Interviewer: The binder, an antibody Fv, covers a largely helical patch on a hydrogenase maturation protease from an Acidobacteriota bacterium.

The target is: MRALLYRRCVCVRRRSRFQPRTDKEVRRGDLSSDLRADLAAKLAGRTCVMGIGDRQWGDDGLGVALAESLKRKNCPDVLVAGNVPENWIGRIGQDEFDQVLLIDAVEYAGEPGSVVILDEGQLRSRFPQVSTHKLSLGMLAALIQHESGARVWCLGVKPASLKSGTGLSEPVQATLQVLEEVLLKILKSKEL

The starting Fv, numbered sequentially along each chain, is: VH: EVQLQQSGPELVKPGASVKISCKASGYTLTEYTIHWVKQSHGKSLEWVGYTIFKVRFIGYNQKFKSKATLTLDNSSRTAYMELRSLTSEDSAVYYCVRQPTRKSRDPPLYWGQGTTLTVSS VL: DIKMTQSPSSMYASLGERVTITCKASQGIGTLLSWFQQKPGKSPKTLIYRASELADGVPSRFSGSGSGQDYSLTISSLEYEDMGIYYCLQTDMFPQTFGAGTKLELK

Here is the predicted structure of the unmutated complex.
């Protein structure tokens, strides 16, 4: 049985590289519970979900895959943005969102399939971006905020492999199953 | 009252470059997105790209990325478009357009007066 | 890129006539469609934004409708000053794209 690893990020602003800190607090029985509580708090109000990445490059497709799955299950306000997410800025401005949740592969110290939640300030940090898209997540967040005024969060998943033609790795697939359940409960529970 | 004042008409030779300006008055440019539009012979309108002063971002239509360079100057509240390696295909009227964001309460799109570019041998 | 197909390319109409111009988007764009009027030698003037909202200072005889992929601009009773070329623009996705225009001429 594989437990979802969730790392509650502690940003150290002096560092030149973003390094999420786990609280050594990964409690096996409570991990998805902790993630659900954190996401529920951050995603209160109307949320737009944006799946980012490129399915051609292994786990870089994870944001797209999760967004597609949420959309198939009729989750509202989900964008399958692909590898040019800045093309969707006008669409985000179409409605009044309280927040936008970006879903993307994020390279950081951690086990493949581990999960982190990043805010706008953390996305601006110098941090290796693993996706093939040319615009940094920090700049994308700035564009979204400029257009809509929405708060921006990133749900980052540590990739195992970015090799061309491989599809999603097993640890990432397992993580996406949990993330799908969590997000459906949070996002669809706001319907009448 | 918002106005977009563009630089005047240009007559240039093939192979030259030209720089067209768009100065905003009445509002802080940092609250708006400035877009550029090409209109060929009063026919088709084509979106060239845009600038955002607040975040210092410049986005392009890929069709124009090799032809146009968009820049901005916050101190003068001016957006610029430079067109290079001019050919007769570049003869057009070029507009700057203020587009609102969701946060903006102003009218949706406000057009500059246009800058006529004529490229002739 | 989202293609905007505008119809008709030109038309003649009489004063007082009801005129309808259409735009079809190649994919859904919600309500992020604008309509512009351009008179000879002038810059475009915004008529309608967000598919159906009348811009300030535009006569109430102009109206817009539609959502998804199909949009219409209607002039309820044509006046002489309404002659010109009408364009639609989608701002939902980059690159932003225009219809080819509809030239409206007096019969």
């Amino acid at each position: 049985m594989r437990a979802l690893l969730y790392r509650r990020c502690v940003c150290v602003r002096r560092r030149s590289r973003f390094q999420p800190r786990t609280d050594k607090e990964v409690r096996r029985g409570d991990l998805s519970s902790d993630l659900r509580a954190d996401l529920a708090a951050k995603l209160a109000g109307r949320t737009c979900v944006m799946g980012i990445g490129d399915r051609q490059w292994g786990d870089d497709g994870l944001g797209v895959a999760l967004a597609e799955s949420l959309k198939r299950k009729n989750c509202p306000d989900v964008l399958v943005a692909g590898n040019v997410p800045e093309n969707w800025i006008g669409r985000i401005g179409q409605d009044e969102f309280d927040q936008v949740l970006l879903i993307d592969a994020v390279e950081y110290a951690g086990e493949p399939g581990s999960v982190v939640i990043l805010d706008e300030g953390q996305l601006r940090s110098r941090f290796p971006q693993v996706s093939t898209h040319k615009l940094s997540l920090g700049m994308l967040a700035a564009l979204i905020q400029h257009e809509s005024g929405a708060r921006v969060w990133c749900l980052g998943v540590k990739p195992a492999s970015l090799k061309s033609g491989t599809g999603l790795s097993e640890p990432v697939q397992a993580t996406l199953q949990v993330l799908e359940e969590v997000l459906l409960k949070i996002l669809k529970s706001k319907e009448l | 009252e918002v106005q977009l004042q563009q630089s005047g008409p240009e007559l240039v030779k093939p192979g030259a470059s030209v720089k067209i300006s768009c100065k905003a008055s009445g509002y802080t440019l940092t609250e708006y997105t400035i877009h550029w539009v090409k209109q060929s012979h009063g026919k088709s309108l084509e979106w060239v790209g845009y600038t955002i002063f607040k975040v210092r971002f410049i986005g392009y239509n890929q069709k124009f990325k090799s032809k146009a360079t968009l820049t901005l100057d916050n101190s003068s509240r001016t957006a610029y478009m430079e067109l290079r390696s001019l050919t007769s295909e570049d003869s057009a009227v070029y507009y700057c357009v203020r587009q609102p964001t969701r946060k903006s309460r102003d009218p949706p799109l406000y057009w500059g007066q246009g800058t006529t570019l004529t490229v002739s041998s | 890129d989202i293609k905007m197909t505008q119809s008709p390319s030109s038309m003649y109409a009489s004063l007082g006539e009801r005129v309808t111009i259409t735009c079809k988007a190649s994919q859904g764009i919600g309500t992020l469609l604008s309509w512009f009027q351009q008179k000879p030698g002038k810059s475009p003037k915004t008529l309608i934004y967000r598919a159906s909202e009348l811009a300030d200072g535009v006569p109430s005889r102009f109206s817009g409708s539609g959502s998804g992929q199909d949009y219409s601009l209607t002039i309820s009773s044509l006046e002489y000053e309404d002659m010109g070329i009408y364009y639609c623009l989608q701002t939902d996705m980059f690159p932003q794209t225009f219809g080819a225009g509809t030239k409206l001429e007096l019969k």

What is that surface like?

Designer: One stretch is mostly polar, with N87, R91 and Q94. Another runs from hydrophobic M139, A142 and L143 to H146 and E147. Binder residues carry a VH or VL label; the rest are the target's. Every structure and effect here is computed, with nothing measured in a lab.

Interviewer: The first round is VH E31Q/VL L32F. VH E31 grazes H146, and VL L32 rests against Q94. Which way would binding move?

Designer: Sharply downward, the prediction says. No reliable pose emerges, so neither mutation can be singled out.

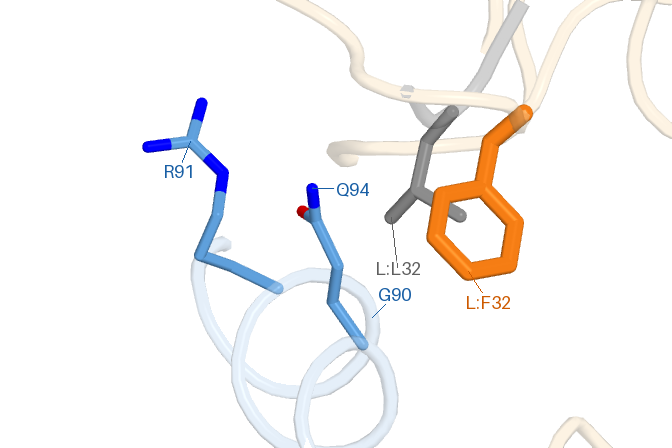
VL L32F near G90, R91 and Q94, with the old side chain gray, the new one orange and the target blue. Each close-up shows one of several predicted models, with close polar atoms joined by dashes; a bond that most other predictions lack is treated as absent in the text.

Interviewer: Should VH I52E/VL G30S go into affinity maturation? VH I52 lies against H146, and VL G30 brushes Q94.

Designer: No, predicted binding falls steeply. The complex is too uncertain to read, though a carboxylate may sit poorly where a hydrophobic side chain covered H146.

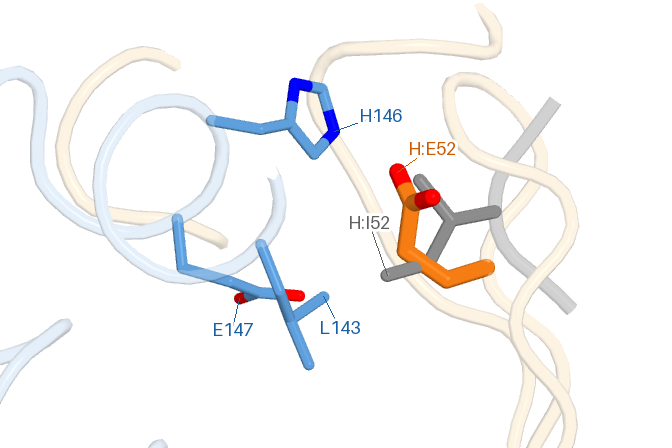
VH I52E beside L143, H146 and E147.

Interviewer: VH R102 pairs backbones with E147. VL D92 does so with R91, also forming a salt bridge to it and a hydrogen bond to Q94. Would VH R102Y/VL D92R help or hurt?

Designer: Hurt badly, in the prediction, leaving no dependable pose. Putting a positive charge opposite R91 is a plausible cause, but both residues change together.

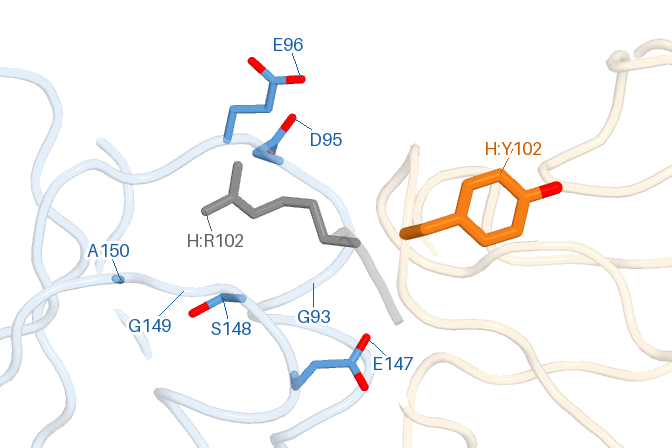
VH R102Y overlaid on the parent's pose, near G93, D95, E96 and E147.

Interviewer: VL T31 skims Q94, while VL F94 lies against N87 and bonds to it through the backbone. Is VL T31I/F94Y stronger or weaker?

Designer: Predicted stronger, and it becomes the parent sequence. VL I31 gains a backbone hydrogen bond to Q94, VL Y94 stays on N87, and VH R102 reaches D95. The loops may settle better, though neither mutation earns the credit alone.

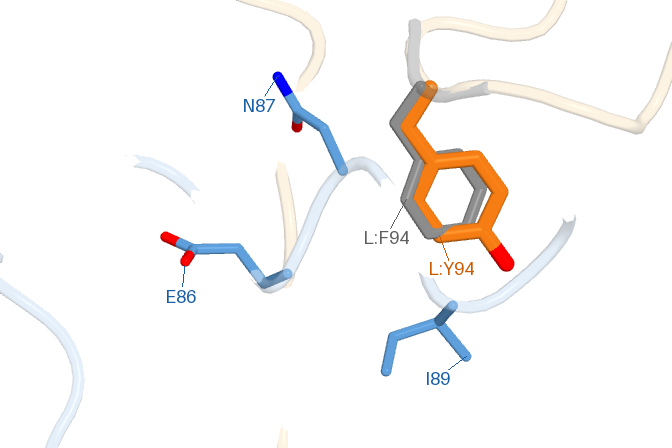
VL F94Y beside E86, N87 and I89.

Interviewer: VH Y32 grazes H146, and VH F57 covers M139 and L143. Would you expect VH Y32R/F57L to help engagement?

Designer: No, it should hinder it greatly, and no trustworthy pose remains. Leucine may be too small for that hydrophobic patch, or the added charge may be unwelcome.

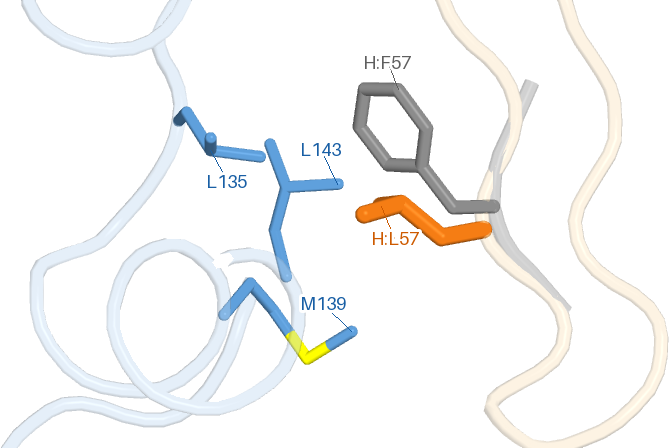
VH F57L near L135, M139 and L143.

Interviewer: VH K54 has only glancing contact with H146, as does VL G30 with Q94. Does VH K54E/VL G30L compromise recognition?

Designer: Yes, predicted recognition suffers. VH E54 hydrogen-bonds to H146 and VL L30 meets R91, but VH R102 and VH K103 each lose a backbone bond with E147. Those losses may outweigh the gains.

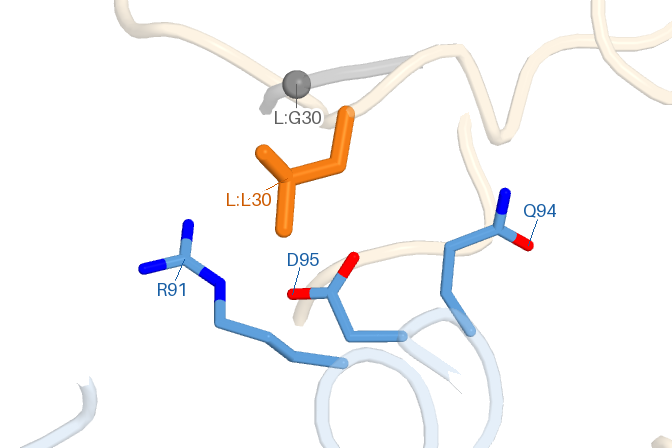
VL G30L near R91, Q94 and D95.

Interviewer: Suppose the parent acquires VH V55I/F57Y. VH V55 just reaches M139, A142 and L143, and VH F57 sits on M139 and L143. Where does binding go?

Designer: Upward in the prediction, so this is the new parent sequence. VH I55 packs against A142 and L143, while VH Y57 keeps the ring's contacts. Isoleucine's extra carbon plausibly fills a gap, although the hydroxyl could also contribute.

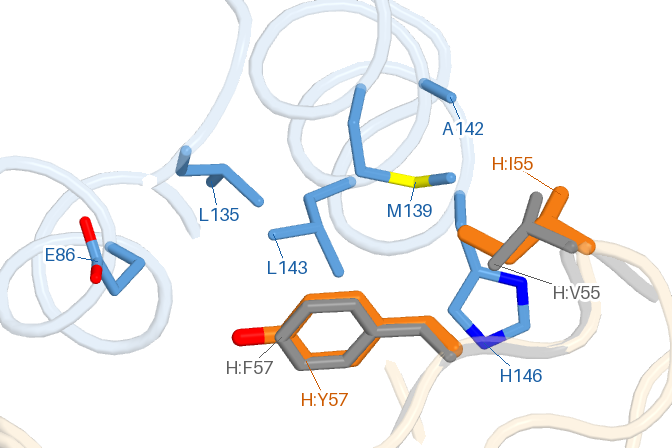
VH V55I/F57Y with L135, M139, A142, L143 and H146.

Interviewer: VL M93 touches N87, W88 and R91, and VL Y94 holds N87. Does VL M93F/Y94L belong in affinity maturation?

Designer: No, it is predicted to undermine binding severely. VL L94 keeps the N87 bonds, but VL F93 loses R91, and two VH backbone bonds with E147 disappear. A rigid ring may fit less well than flexible methionine, and the tyrosine's ring may be missed.

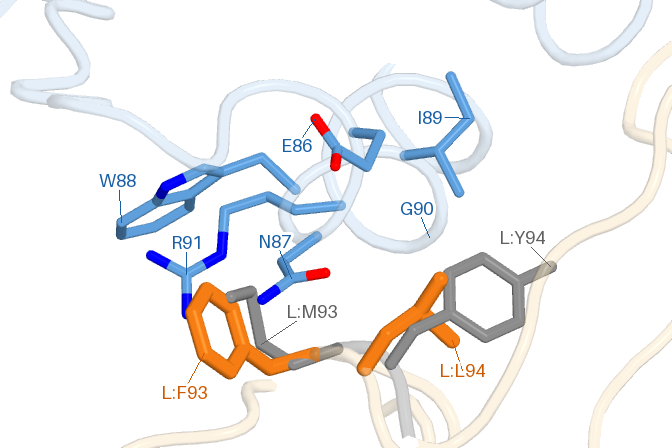
VL M93F/Y94L with N87, W88 and R91.

Interviewer: Would VH K54E/VL M93F help or hurt? VH K54 now has no steady contact, and VL M93 spans N87, W88 and R91.

Designer: It is predicted to hurt. Again VH E54 bonds to H146, VL F93 misses R91, and VH K103 loses its E147 bond. The drop is smaller than last round's, suggesting VL Y94L added harm there, though the backgrounds also differ at VH 54.

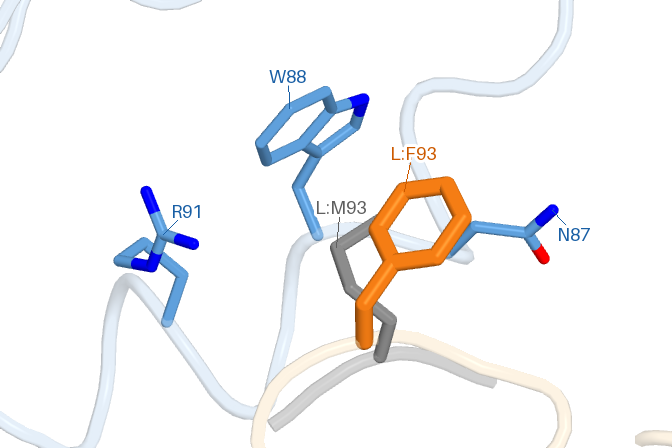
VL M93F beside N87, W88 and R91.

Interviewer: VL G30 brushes Q94, and the VL I31 backbone bonds to it. Stronger or weaker for VL G30S/I31R?

Designer: Much weaker, as modelled. VL S30 bonds to Q94, but VL R31 has no steady contact. VL I29 and VL D92 lose their Q94 bonds, and VL G28 lets go of R91. Glycine permits backbone angles that serine disfavors, so the loop may be reshaped.

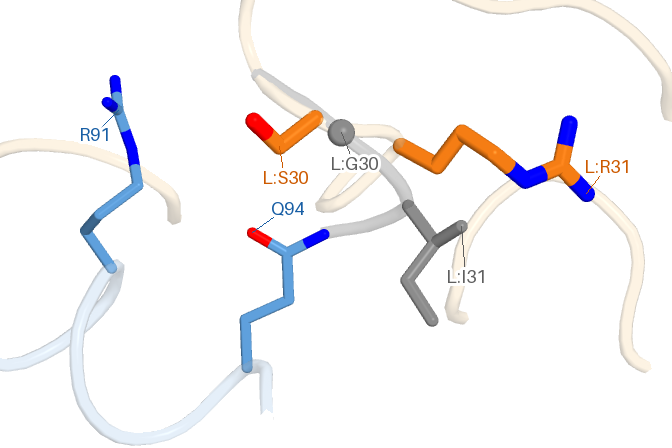
VL G30S/I31R near R91 and Q94.

Interviewer: VH R102 now touches G93 and D95, salt-bridges E96 and bonds to E147. VL I31 bonds to Q94. Should VH R102H/VL I31T improve engagement?

Designer: No, it should hinder it. VH H102 meets G90 and G93 and keeps the backbone pairing with E147, but loses D95 and E96. The restored VL T31 retains the Q94 bond, so that bond doesn't require isoleucine. Histidine, shorter and mostly neutral, probably suits the acidic loop less well.

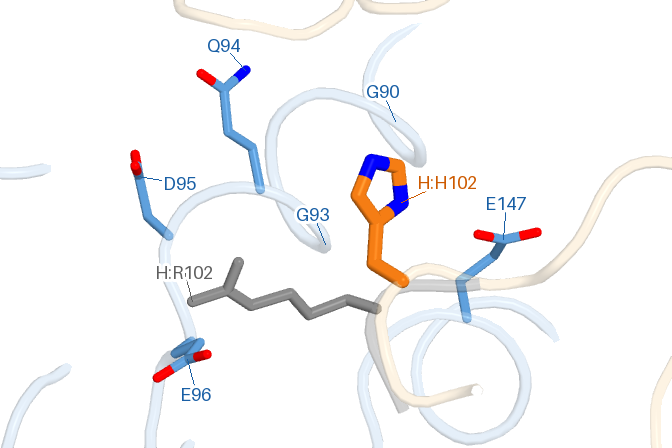
VH R102H with G90, G93, D95, E96 and E147.

Interviewer: VH Y57 covers M139 and L143, and VL L32 leans on Q94. Is recognition compromised by VH Y57D/VL L32M?

Designer: Yes, heavily, in the prediction, with no credible pose. Aspartate would put charge against hydrophobic side chains. Both variants lacking a ring at VH 57 fare badly, though each carries a second mutation.

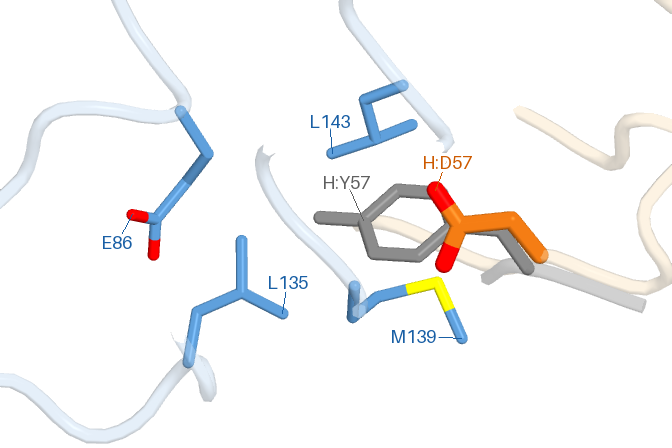
VH Y57D overlaid on the parent's pose, near L135, M139 and L143.

Interviewer: VL I31 bonds to Q94, and VL Y94 to N87. Which direction would VL I31M/Y94R take binding?

Designer: Far downward, by prediction. VL M31 makes no lasting contact. VL R94 stays on N87, but VH R102 loses G93, its E96 salt bridge and one E147 bond. Threonine and isoleucine both branch near the backbone, which may steady VL 31 in a way methionine and arginine don't.

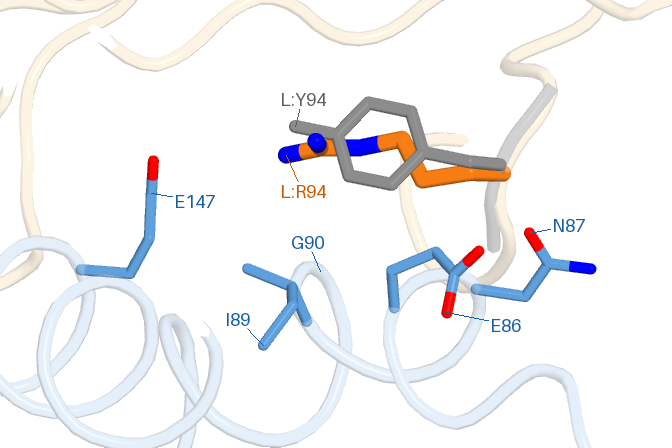
VL Y94R near E86, N87, G90 and E147.

Interviewer: The VL G28 backbone bonds to R91, and VL R50 skims G93 and Q94. Should VL G28L/R50D go into maturation?

Designer: It's optional: predicted binding is about the same, and the parent stays. VL L28 keeps the bond, probably because only its backbone is involved, and VL D50 has no steady contact. VH R102 loses its E96 salt bridge, so that bridge appears dispensable here.

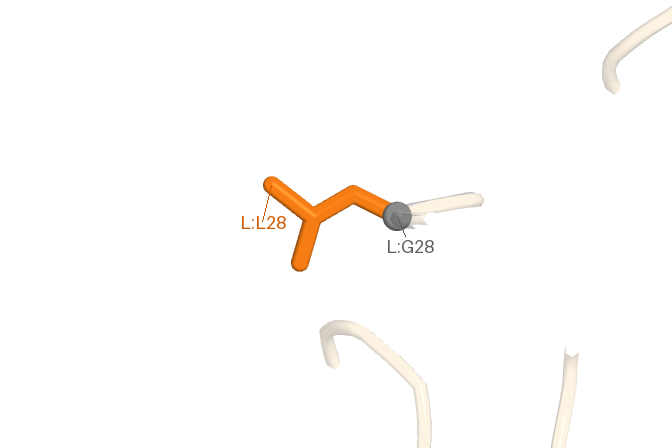
Close-up of VL G28L, with no target residue near enough to draw.

Interviewer: VH T101 sits against H146 and E147, and VL G30 grazes Q94. Help or hurt for VH T101I/VL G30K?

Designer: Hurt, by a wide predicted margin. VL K30 meets R91 and salt-bridges D95, but VH I101 loses H146, and VH R102 loses E96 and its backbone pairing with E147. The bulkier residues may shift the loops.

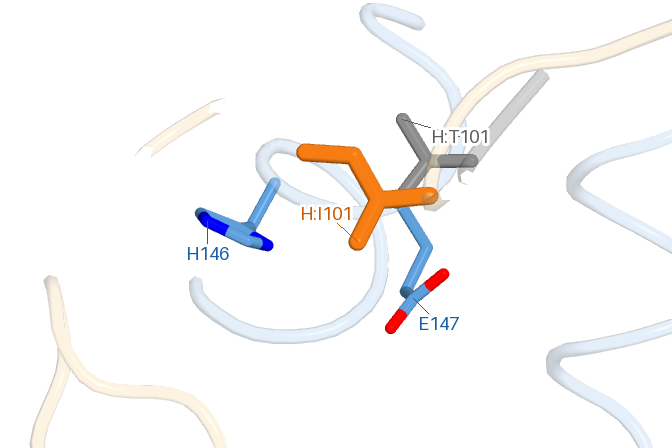
VH T101I beside H146 and E147.

Interviewer: VL G30 lightly touches Q94, and VL Y94 lies on N87. Is VL G30T/Y94K stronger or weaker?

Designer: Predicted weaker. VL T30 still only grazes Q94 and VL K94 stays on N87, while VL I29 loses its Q94 bond and two VH bonds with E147 go. Every non-aromatic residue tried at VL 94 accompanies losses at E147, so the ring may support the neighboring VH loop.

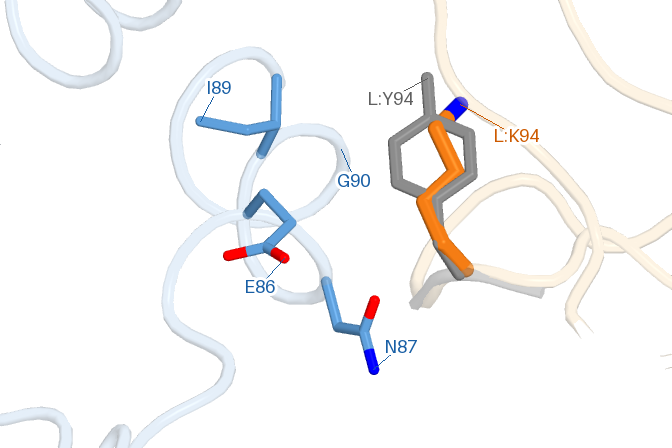
VL Y94K beside E86, N87, I89 and G90.

Interviewer: Which design comes out best overall?

Designer: The one carrying VH V55I/F57Y and VL T31I/F94Y. It is predicted to bind far better than the start, with a confidently modelled interface.

Its sequence is: VH: EVQLQQSGPELVKPGASVKISCKASGYTLTEYTIHWVKQSHGKSLEWVGYTIFKIRYIGYNQKFKSKATLTLDNSSRTAYMELRSLTSEDSAVYYCVRQPTRKSRDPPLYWGQGTTLTVSS VL: DIKMTQSPSSMYASLGERVTITCKASQGIGILLSWFQQKPGKSPKTLIYRASELADGVPSRFSGSGSGQDYSLTISSLEYEDMGIYYCLQTDMYPQTFGAGTKLELK

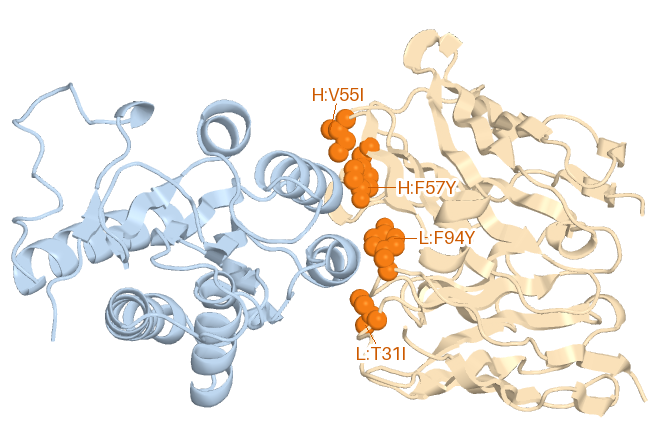
The final complex, target pale blue and binder pale orange, with mutated side chains as orange spheres.

Interviewer: What does this target want from a binder?

Designer: The predictions favor hydrophobic cover for M139, A142 and L143, from isoleucine at VH 55 and an aromatic ring at VH 57. They favor keeping VH I52 and VH T101 against H146, a long, positive VH R102 by the acidic loop, and the backbone bonds from VH 102 and 103 to E147.

On the polar stretch, they favor acidic VL D92 opposite R91, flexible VL M93 over W88, and an aromatic VL 94 at N87. Around Q94, they favor glycine at VL 30, a branched residue at VL 31 and leucine at VL 32. Because the mutations come in pairs, each preference is an inference.

They argue against charge on the hydrophobic patch, a positive residue at VL 92 or 94, any of the side chains tried at VL 30, and new contacts gained at the expense of the backbone bonds to Q94 and E147.